Engineer: The target is PTS sugar transporter subunit IIA from Lactobacillales, possibly just one domain of it: MEILITSHGGLCTGILESYEMLAGQPVGITALPLNQTDTGEYQQRLSQIMETKHEDGLLILCDIVAGTPYNESFKGFLRYPDDIRVVSGLNLAMLLEAGLALNSVSNLEDLANLAQAAAIASVVQPDTNETEGEDTEIDF

The starting antibody Fv is: VH: EVQLVESGGGLIQPGGSLRLSCAASGLTSNFLYMSWVRQAPGKGLEWVSVLSFDGNTKYAGSVKGRFTISRDNSKNTLYLQMNSLRAEDTAVYYCARDTVLGAFLVWGQGTTVTVSS VL: DIQMTQSPSSLSASVGDRVTITCRASQSIEVMLNWYQQKPGKAPKLLIYAASILLSGVPSRFSGSGSGTDFTLTISSLQPEDFATYYCQQGNYLRGYTFGPGTKVDIK

Co-folded model of the target and the binder:
């Protein structure tokens, strides 16, 4: 199995640099940014990657649902539904979990589910209800 | 692939100090998350501490203020400094490598700490 | 802290039996629940990742389910090598990790 990360502009390239800082060499992970106004060149490059890499299992991580990277990857999923999985909402935690799990899980669907779960779990706000557990009493 | 080997366990009196080491070997160069987990004789597993990739730490309430987790990336080694040891700290101590989802993928074989007078 | 409970604390079963172990968290942990097998004198071994995902090399007779607070480990047809203690563990780094108390599975 291999991972492709793809995005509008350099988002995926920056995430891959951060991955290298934290997890080391990104074995089995490639980035394809959409950096040009001509979507035809991007479409050809993405199609070539999917044709050459899908048979061994290809997980595609995209920046945002319904954008060009997502829509073009989704076409590849429709063509090779057993060989390709697509997850949107690319963040660093998504890539870290998926990259770490590449050799620990047996199939592509499990890898996609782990990537999605890690991405969702990593997005948090401070819990305002925890501050209520220390009531401040000021009696006059 | 990745192997973890703990060392530094032994017999110590209450109030004493001990430092455990966990040497990592294999293909992986970086610690993403690393934990210490302990098991008292005949008891269940208890998480002790975790060190994140950028140096942030968390501790179980039972050890907070007494134990310090740290690492030396140049040696691929994780440490647990244990101060003010108590009888209830008697356990086998495992180091483990965690994921972002908090799964312990790789475990060492453990090192035994016995705290008794 | 998130409290974890397991049921039952122990059970006796025969080879071929279906075994079900439950785990409950005191607050939602979404799918950040992992299952471990431990045999006497050995380190624990991860079986189930993120509630339902089997690690490579774990037999397909093992399965996990659940989300939120209630989780289940199932062994569909117990084998001699499955006699061990099983632990659930919540994996929310921000809250600190917590293990359940364990379930011992013995041969009848």
């Amino acid at each position: 199995m291999e991972i492709l990360i793809t995005s509008h502009g350099g988002l995926c390239t920056g995430i891959l640099e951060s991955y290298e800082m934290l997890a080391g060499q990104p074995v089995g992970i490639t980035a394809l940014p959409l950096n040009q106004t001509d979507t035809g060149e991007y479409q050809q490059r993405l199609s070539q990657i999917m044709e050459t890499k899908h048979e061994d299992g290809l997980l595609i991580l995209c920046d945002i649902v319904a954008g060009t990277p997502y829509n073009e990857s989704f076409k590849g999923f429709l063509r090779y539904p057993d060989d390709i999985r697509v997850v949107s909402g690319l963040n660093l935690a998504m890539l870290l979990e998926a990259g770490l799990a590449l050799n620990s899980v047996s199939n592509l669907e499990d890898l996609a589910n782990l990537a999605q779960a890690a991405a969702i779990a990593s997005v948090v706000q401070p819990d305002t209800n925890e501050t209520e557990g220390e009531d401040t009493e000021i009696d006059f | 692939e990745v192997q973890l080997v703990e060392s530094g366990g032994g017999l110590i009196q209450p109030g004493g100090s001990l430092r455990l080491s966990c040497a990592a070997s294999g293909l992986t160069s970086n610690f993403l998350y690393m934990s210490w987990v302990r098991q008292a004789p005949g008891k269940g597993l208890e998480w002790v501490s975790v060190l994140s990739f950028d140096g942030n730490t968390k501790y179980a309430g039972s050890v907070k203020g007494r134990f310090t987790i740290s690492r030396d990336n140049s040696k691929n080694t994780l440490y647990l400094q244990m101060n003010s040891l108590r009888a209830e700290d008697t356990a086998v101590y495992y180091c483990a490598r965690d994921t972002v989802l908090g799964a312990f993928l790789v475990w060492g074989q453990g090192t035994t700490v016995t705290v008794s007078s | 802290d998130i409290q974890m409970t397991q049921s039952p604390s122990s059970l006796s079963a025969s080879v071929g039996d279906r075994v079900t172990i439950t785990c409950r968290a005191s607050q939602s942990i979404e799918v950040m629940l992992n299952w471990y097998q431990q045999k006497p004198g050995k380190a624990p071994k991860l079986l189930i990742y993120a509630a339902s995902i089997l690690l490579s090399g774990v037999p397909s007779r093992f399965s996990g389910s659940g989300s939120g607070t209630d989780f289940t480990l199932t062994i569909s047809s117990l084998q001699p090598e499955d006699f061990a203690t099983y632990y659930c563990q919540q994996g929310n780094y921000l809250r600190g990790y917590t293990f359940g108390p364990g379930t011992k599975v013995d041969i009848k």

Analyst: All structures here are computed, and every verdict on binding rests on a predicted interface, not a measurement.

Engineer: Numbering is sequential along each chain, with H: for heavy, L: for light and no prefix for the target. Do H:F31W in CDR-H1 and H:L101Y in CDR-H3 undermine what the starting design does well?

Analyst: Yes, severely, by prediction. H:F31 only grazes L22, but H:L101 hydrogen-bonds to E97 through its backbone and nestles against E97, A117 and A118. With both enlarged, no reliable binding pose emerges. Crowding is plausible, though neither swap is isolated. The starting design remains the template.

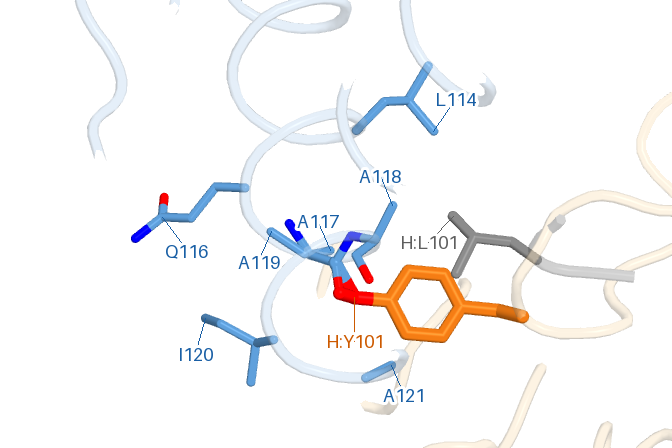
H:L101Y near A117, A118 and A121, with the old side chain gray, the new one orange and target residues blue. These views use one predicted model apiece and draw its polar contacts as dashes; the description keeps to bonds found in a majority of the models.

Engineer: Would H:N30K in CDR-H1 with L:E30Y in CDR-L1 bind any differently?

Analyst: Yes, more strongly in the prediction. H:K30 keeps asparagine's hydrogen bond to the M21 backbone and its contact with L22 and A23. L:E30 hardly reaches A121, whereas L:Y30 lies against A117 and I120, a nonpolar patch that probably suits a ring better than a charge. The pose also shifts, adding hydrogen bonds to E134 and T136, so credit is hard to divide. This becomes the template.

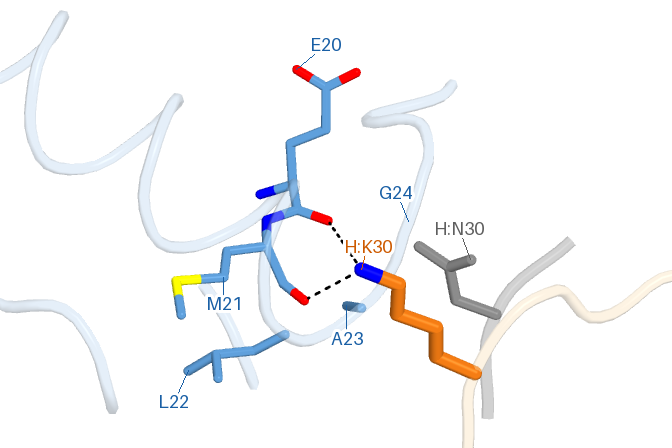
H:N30K beside M21, L22 and A23.

Engineer: Would ordering H:N56K in CDR-H2 with H:L101Y give me a better binder?

Analyst: No, a far worse one is predicted. H:N56 only skims E134 and D135, and although lysine might suit those acids, no dependable pose forms. Both candidates containing H:L101Y collapse, suggesting that tyrosine is too bulky for leucine's place against the helices, though it never appears alone.

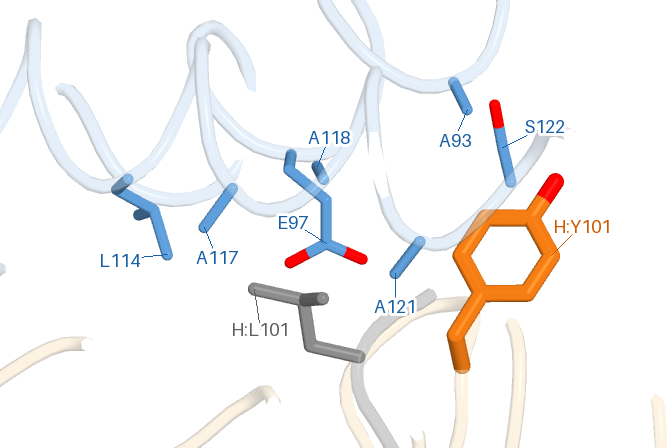
H:L101Y near E97, L114, A117 and A118.

Engineer: Do L:L55P in CDR-L2 and L:L94F in CDR-L3 make this a weaker binder?

Analyst: Yes, far weaker, as modelled. In the template, L:L55 brushes S104, while L:L94 touches V124 and E130 and hydrogen-bonds to T131 through its backbone. The candidate has no trustworthy pose. Proline could distort its loop, or phenylalanine could fit poorly.

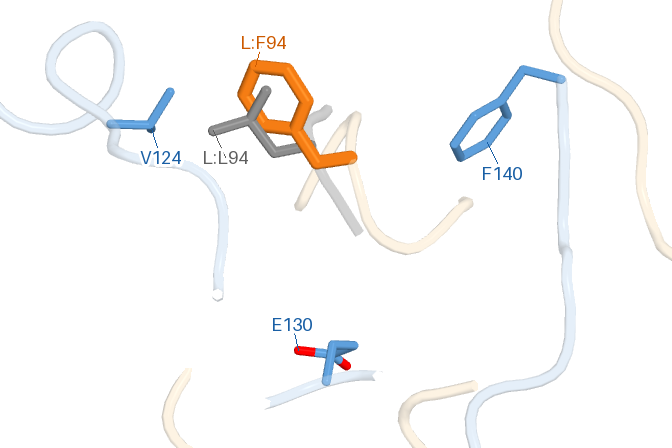
L:L94F near V124, E130 and F140.

Engineer: Does H:S52R in CDR-H2, with H:L105D in CDR-H3, undercut the template?

Analyst: No, it is predicted to keep pace. H:S52 grazes I138, and arginine finds no lasting partner. H:L105 skims L100 and S104, aspartate only S104. The pose shifts, losing the bonds to E134 and T136 while L:I53 gains N113, so those bonds look dispensable. The template stays.

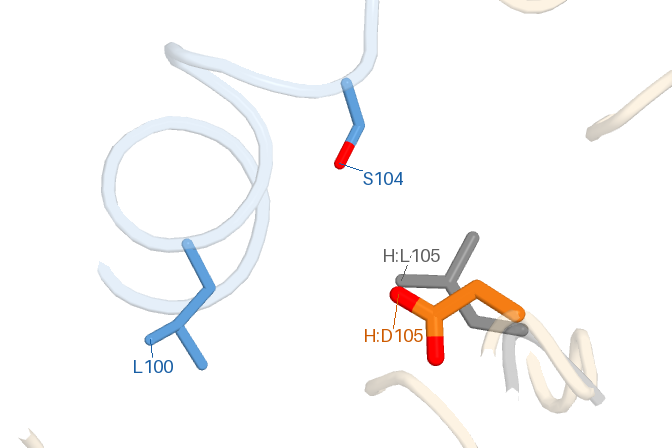
H:L105D beside L100 and S104.

Engineer: Would H:D98G in CDR-H3 change binding?

Analyst: Yes, it strengthens predicted binding. Aspartate has no steady target contact and glycine just brushes L100, but nearby H:V100 now settles against L96. Removing a charge near acidic E97, or freeing the backbone, may help the loop seat itself. The gain comes despite losing the bonds to E134 and T136. This is the new template.

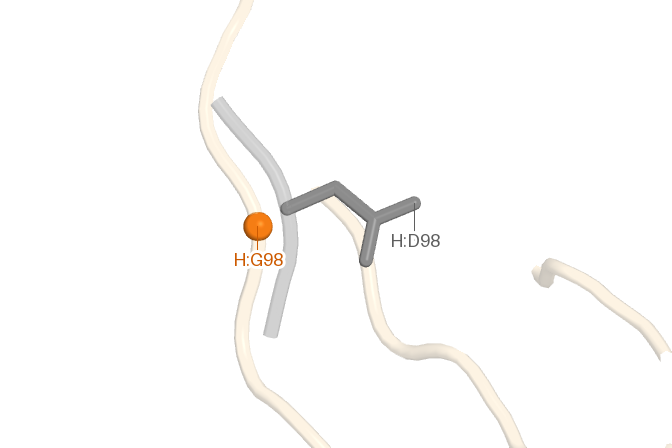
H:D98G, with no target residue close enough to draw.

Engineer: Would ordering H:L105H get me something better?

Analyst: No, something worse, by prediction. Leucine and histidine both merely graze S104, so the direct contact explains little. Elsewhere, H:T99 and H:L101 gain contacts, but H:V100 loses L96, H:L32 loses A23 and L:Y49 loses its snug fit against E97. The ring may unsettle its neighbours.

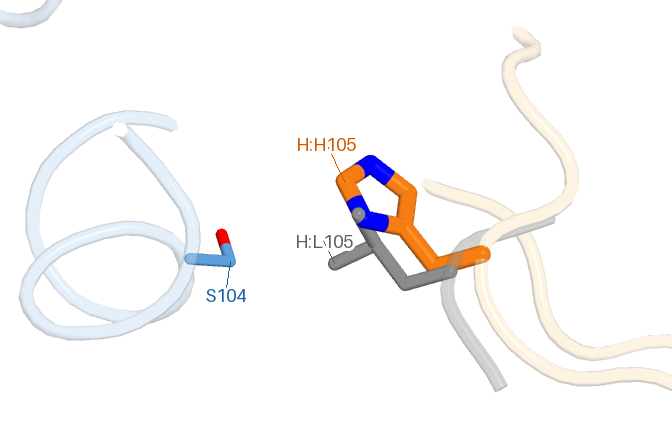
H:L105H beside S104.

Engineer: Does H:F53V in CDR-H2, with H:L105R, weaken the binder?

Analyst: Yes, predicted binding is weaker. Valine still touches L22, as phenylalanine does, and arginine turns a glancing contact into hydrogen bonds with S104 and the L100 backbone. Yet H:L32 loses A23 and L100, and L:Y49 again loosens against E97. The new bonds may not repay the lost packing, though the smaller valine could also be responsible.

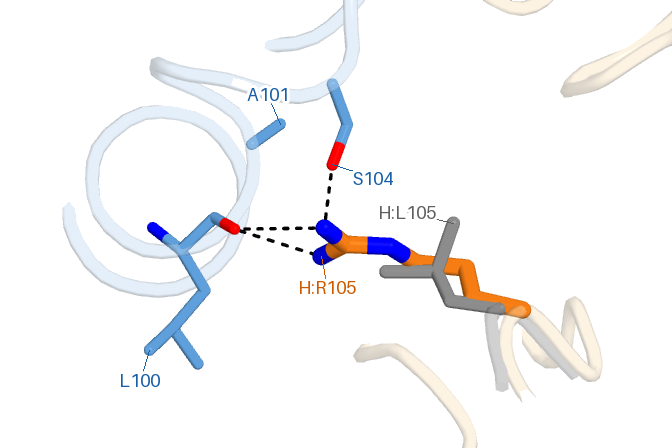
H:L105R beside L100, A101 and S104.

Engineer: Do H:K30N and L:Y30R undermine the template?

Analyst: Yes, in the prediction they do. H:K30 bonds to the M21 backbone and stretches along L22, A23 and G24, while asparagine holds only A23 in a shifted pose. L:R30 trades tyrosine's cover of A117, I120 and A121 for a hydrogen bond to the I120 backbone. Both sites give up nonpolar contact, a likely cost.

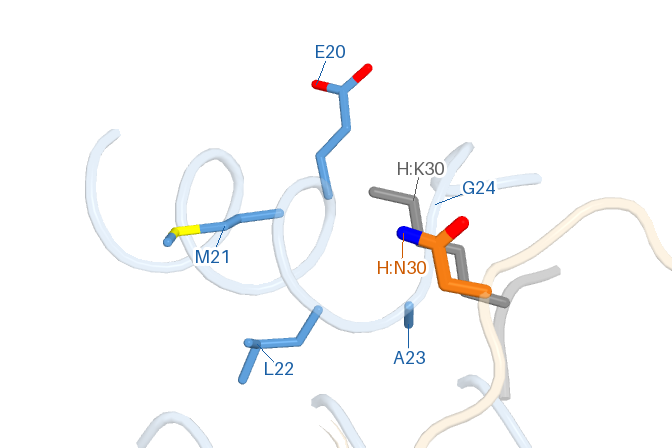
H:K30N beside M21, L22, A23 and G24.

Engineer: Would L:R95K in CDR-L3 bind any differently?

Analyst: No, essentially the same binding is expected. Arginine only brushes N129, lysine holds no steady contact, and H:L105 picks up L100. A charge-preserving swap at the rim apparently matters little, and the template stays.

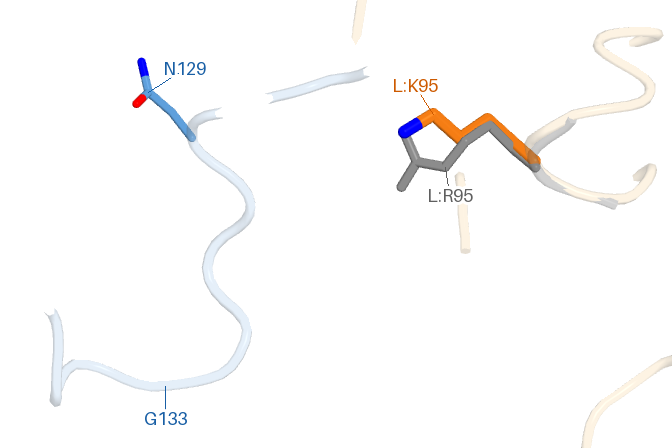
L:R95K near N129 and G133.

Engineer: Would ordering L:Y30R with L:L94Y be an upgrade?

Analyst: No, the predicted binder is far worse. Arginine again gives up the nonpolar patch, this time for a bond to the A121 backbone, and L:Y94 meets I138 instead of leucine's V124. The pose shifts, and despite some new CDR-H3 contacts, H:K30 loses L22 and L:I53 loses D110. Both aromatics tried at L:L94 accompany large losses, though always with another swap.

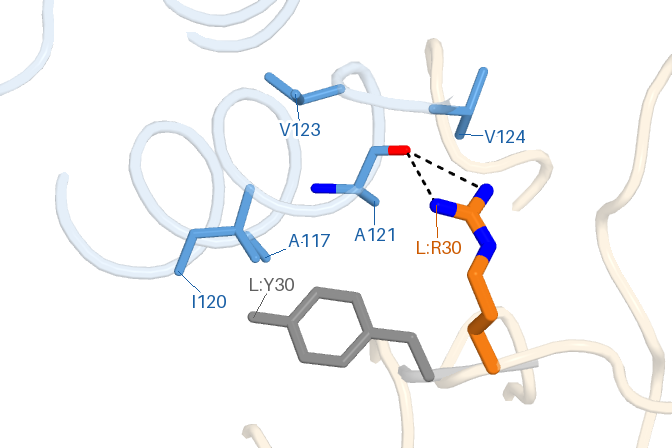
L:Y30R near A117, I120 and A121.

Engineer: Does H:S29G in CDR-H1 make it a weaker binder?

Analyst: No, predicted binding is about unchanged. Serine skims A23, and glycine skims A23 and G24, so the hydroxyl seems unneeded. New contacts from H:D54 to F140 and H:R71 to D139 bring no clear benefit. The template stays.

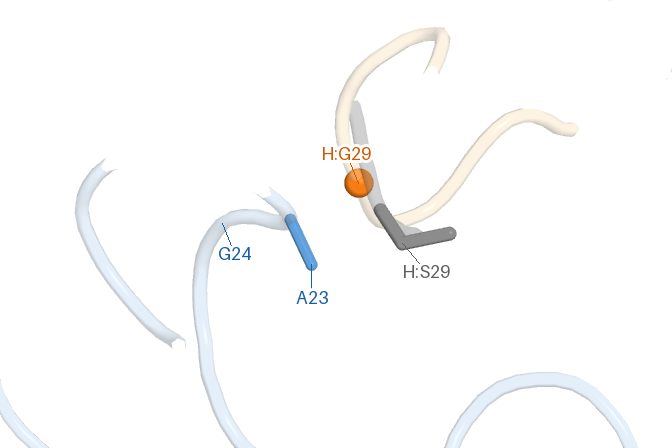
H:S29G beside A23 and G24.

Engineer: Do H:K30G and L:Y30I erode what the template does well?

Analyst: Yes, the prediction is worse. Glycine keeps the backbone bond to A23 but loses lysine's bond to M21 and its side-chain packing, and H:L32 also loses A23. Isoleucine makes no steady contact where tyrosine covers A117, I120 and A121. That patch seems to need reach as well as nonpolar character, though the two effects cannot be separated.

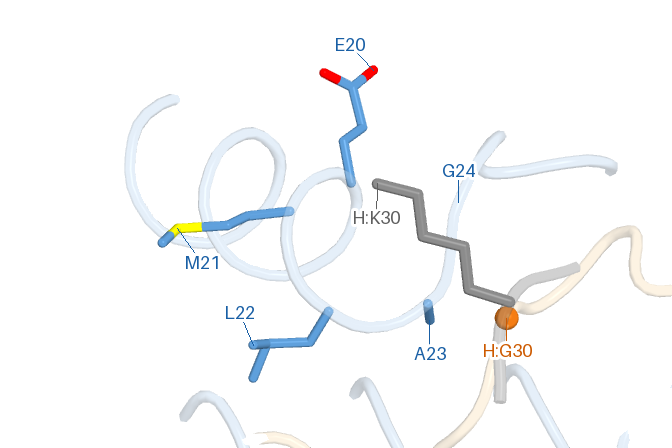
H:K30G beside M21, L22, A23 and G24.

Engineer: Would H:S52N in CDR-H2 with L:S56N in CDR-L2 alter binding?

Analyst: Yes, stronger binding is predicted. Neither H:S52 nor H:N52 holds a steady target contact. L:S56 bonds backbone to backbone with S104. Asparagine keeps that, adds hydrogen bonds to S104 and S106, and rests against S104 and V105. An amide both donates and accepts hydrogen bonds, which suits this polar stretch and makes L:S56N the likelier contributor. Although L:L94 loses V124, both swaps enter the template.

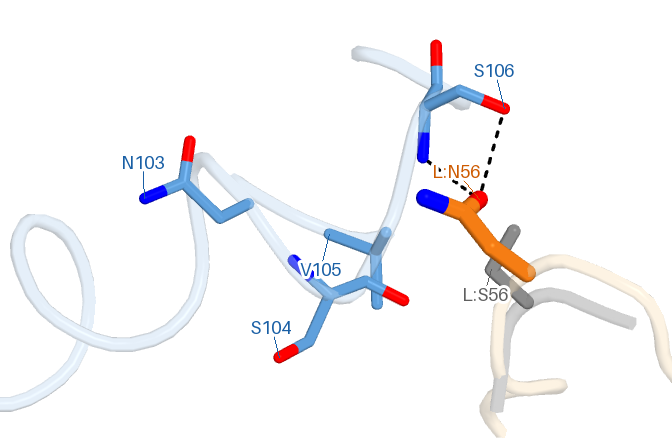
L:S56N beside S104, V105 and S106.

Engineer: Would ordering H:T99R in CDR-H3 give me a better binder?

Analyst: No, a far worse one is expected. Threonine hydrogen-bonds to E97 and touches L100. Arginine touches both, but bonds to the L100 backbone and forms no salt bridge with E97. The pose shifts, gaining bonds to D139 while pulling H:K30 off L22 and A23, and H:L32 off L96. Arginine is probably too long for this central spot.

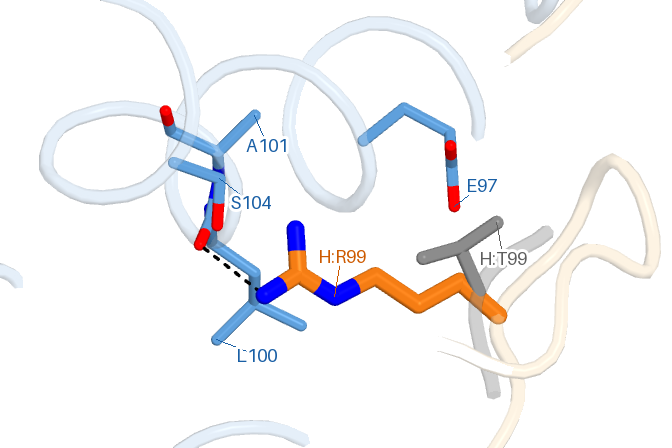
H:T99R near E97, L100 and S104.

Engineer: Which design comes out best overall?

Analyst: The template carrying H:N30K, H:S52N, H:D98G, L:E30Y and L:S56N. It has a confidently modelled interface and is predicted to bind far better than the start: VH: EVQLVESGGGLIQPGGSLRLSCAASGLTSKFLYMSWVRQAPGKGLEWVSVLNFDGNTKYAGSVKGRFTISRDNSKNTLYLQMNSLRAEDTAVYYCARGTVLGAFLVWGQGTTVTVSS VL: DIQMTQSPSSLSASVGDRVTITCRASQSIYVMLNWYQQKPGKAPKLLIYAASILLNGVPSRFSGSGSGTDFTLTISSLQPEDFATYYCQQGNYLRGYTFGPGTKVDIK

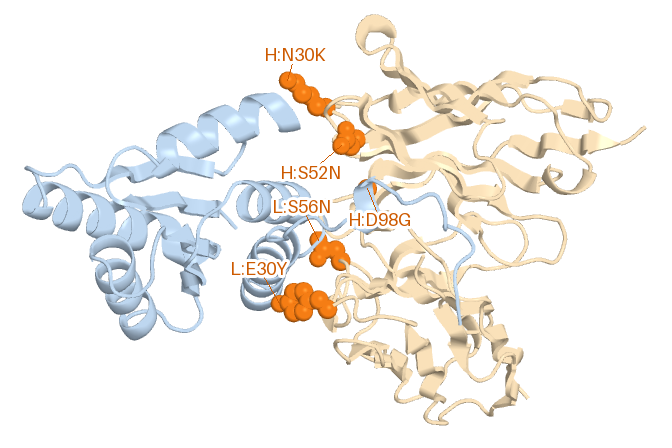
The final complex, with the target pale blue, the binder pale orange and side chains that differ from the start as orange spheres.

Engineer: What does this target want from a binder?

Analyst: The predictions favor a ring of hydrogen bonds around E97, from compact H:T99, the backbones of H:V100 and H:L101, and L:Y49, with glycine over aspartate at H:98. Around that, they favor nonpolar cover: H:L32 and H:V100 on L96, H:L101 on A117 and A118, H:F53 on L22, L:M32 on A121 and L:I53 on L114. At the edges, they prefer a long lysine at H:30 along M21 to G24, an aromatic at L:30 over A117 and I120, and an amide at L:56 against S104 to S106.

They disfavor arginine at H:99 and histidine at H:105. With less certainty, since these swaps come in pairs, they also disfavor aromatics at H:101 and L:94, arginine at H:105, and giving up H:K30 or L:Y30. Extra hydrogen bonds, especially to the target's acidic tail, do not appear to make up for lost packing around the central helices.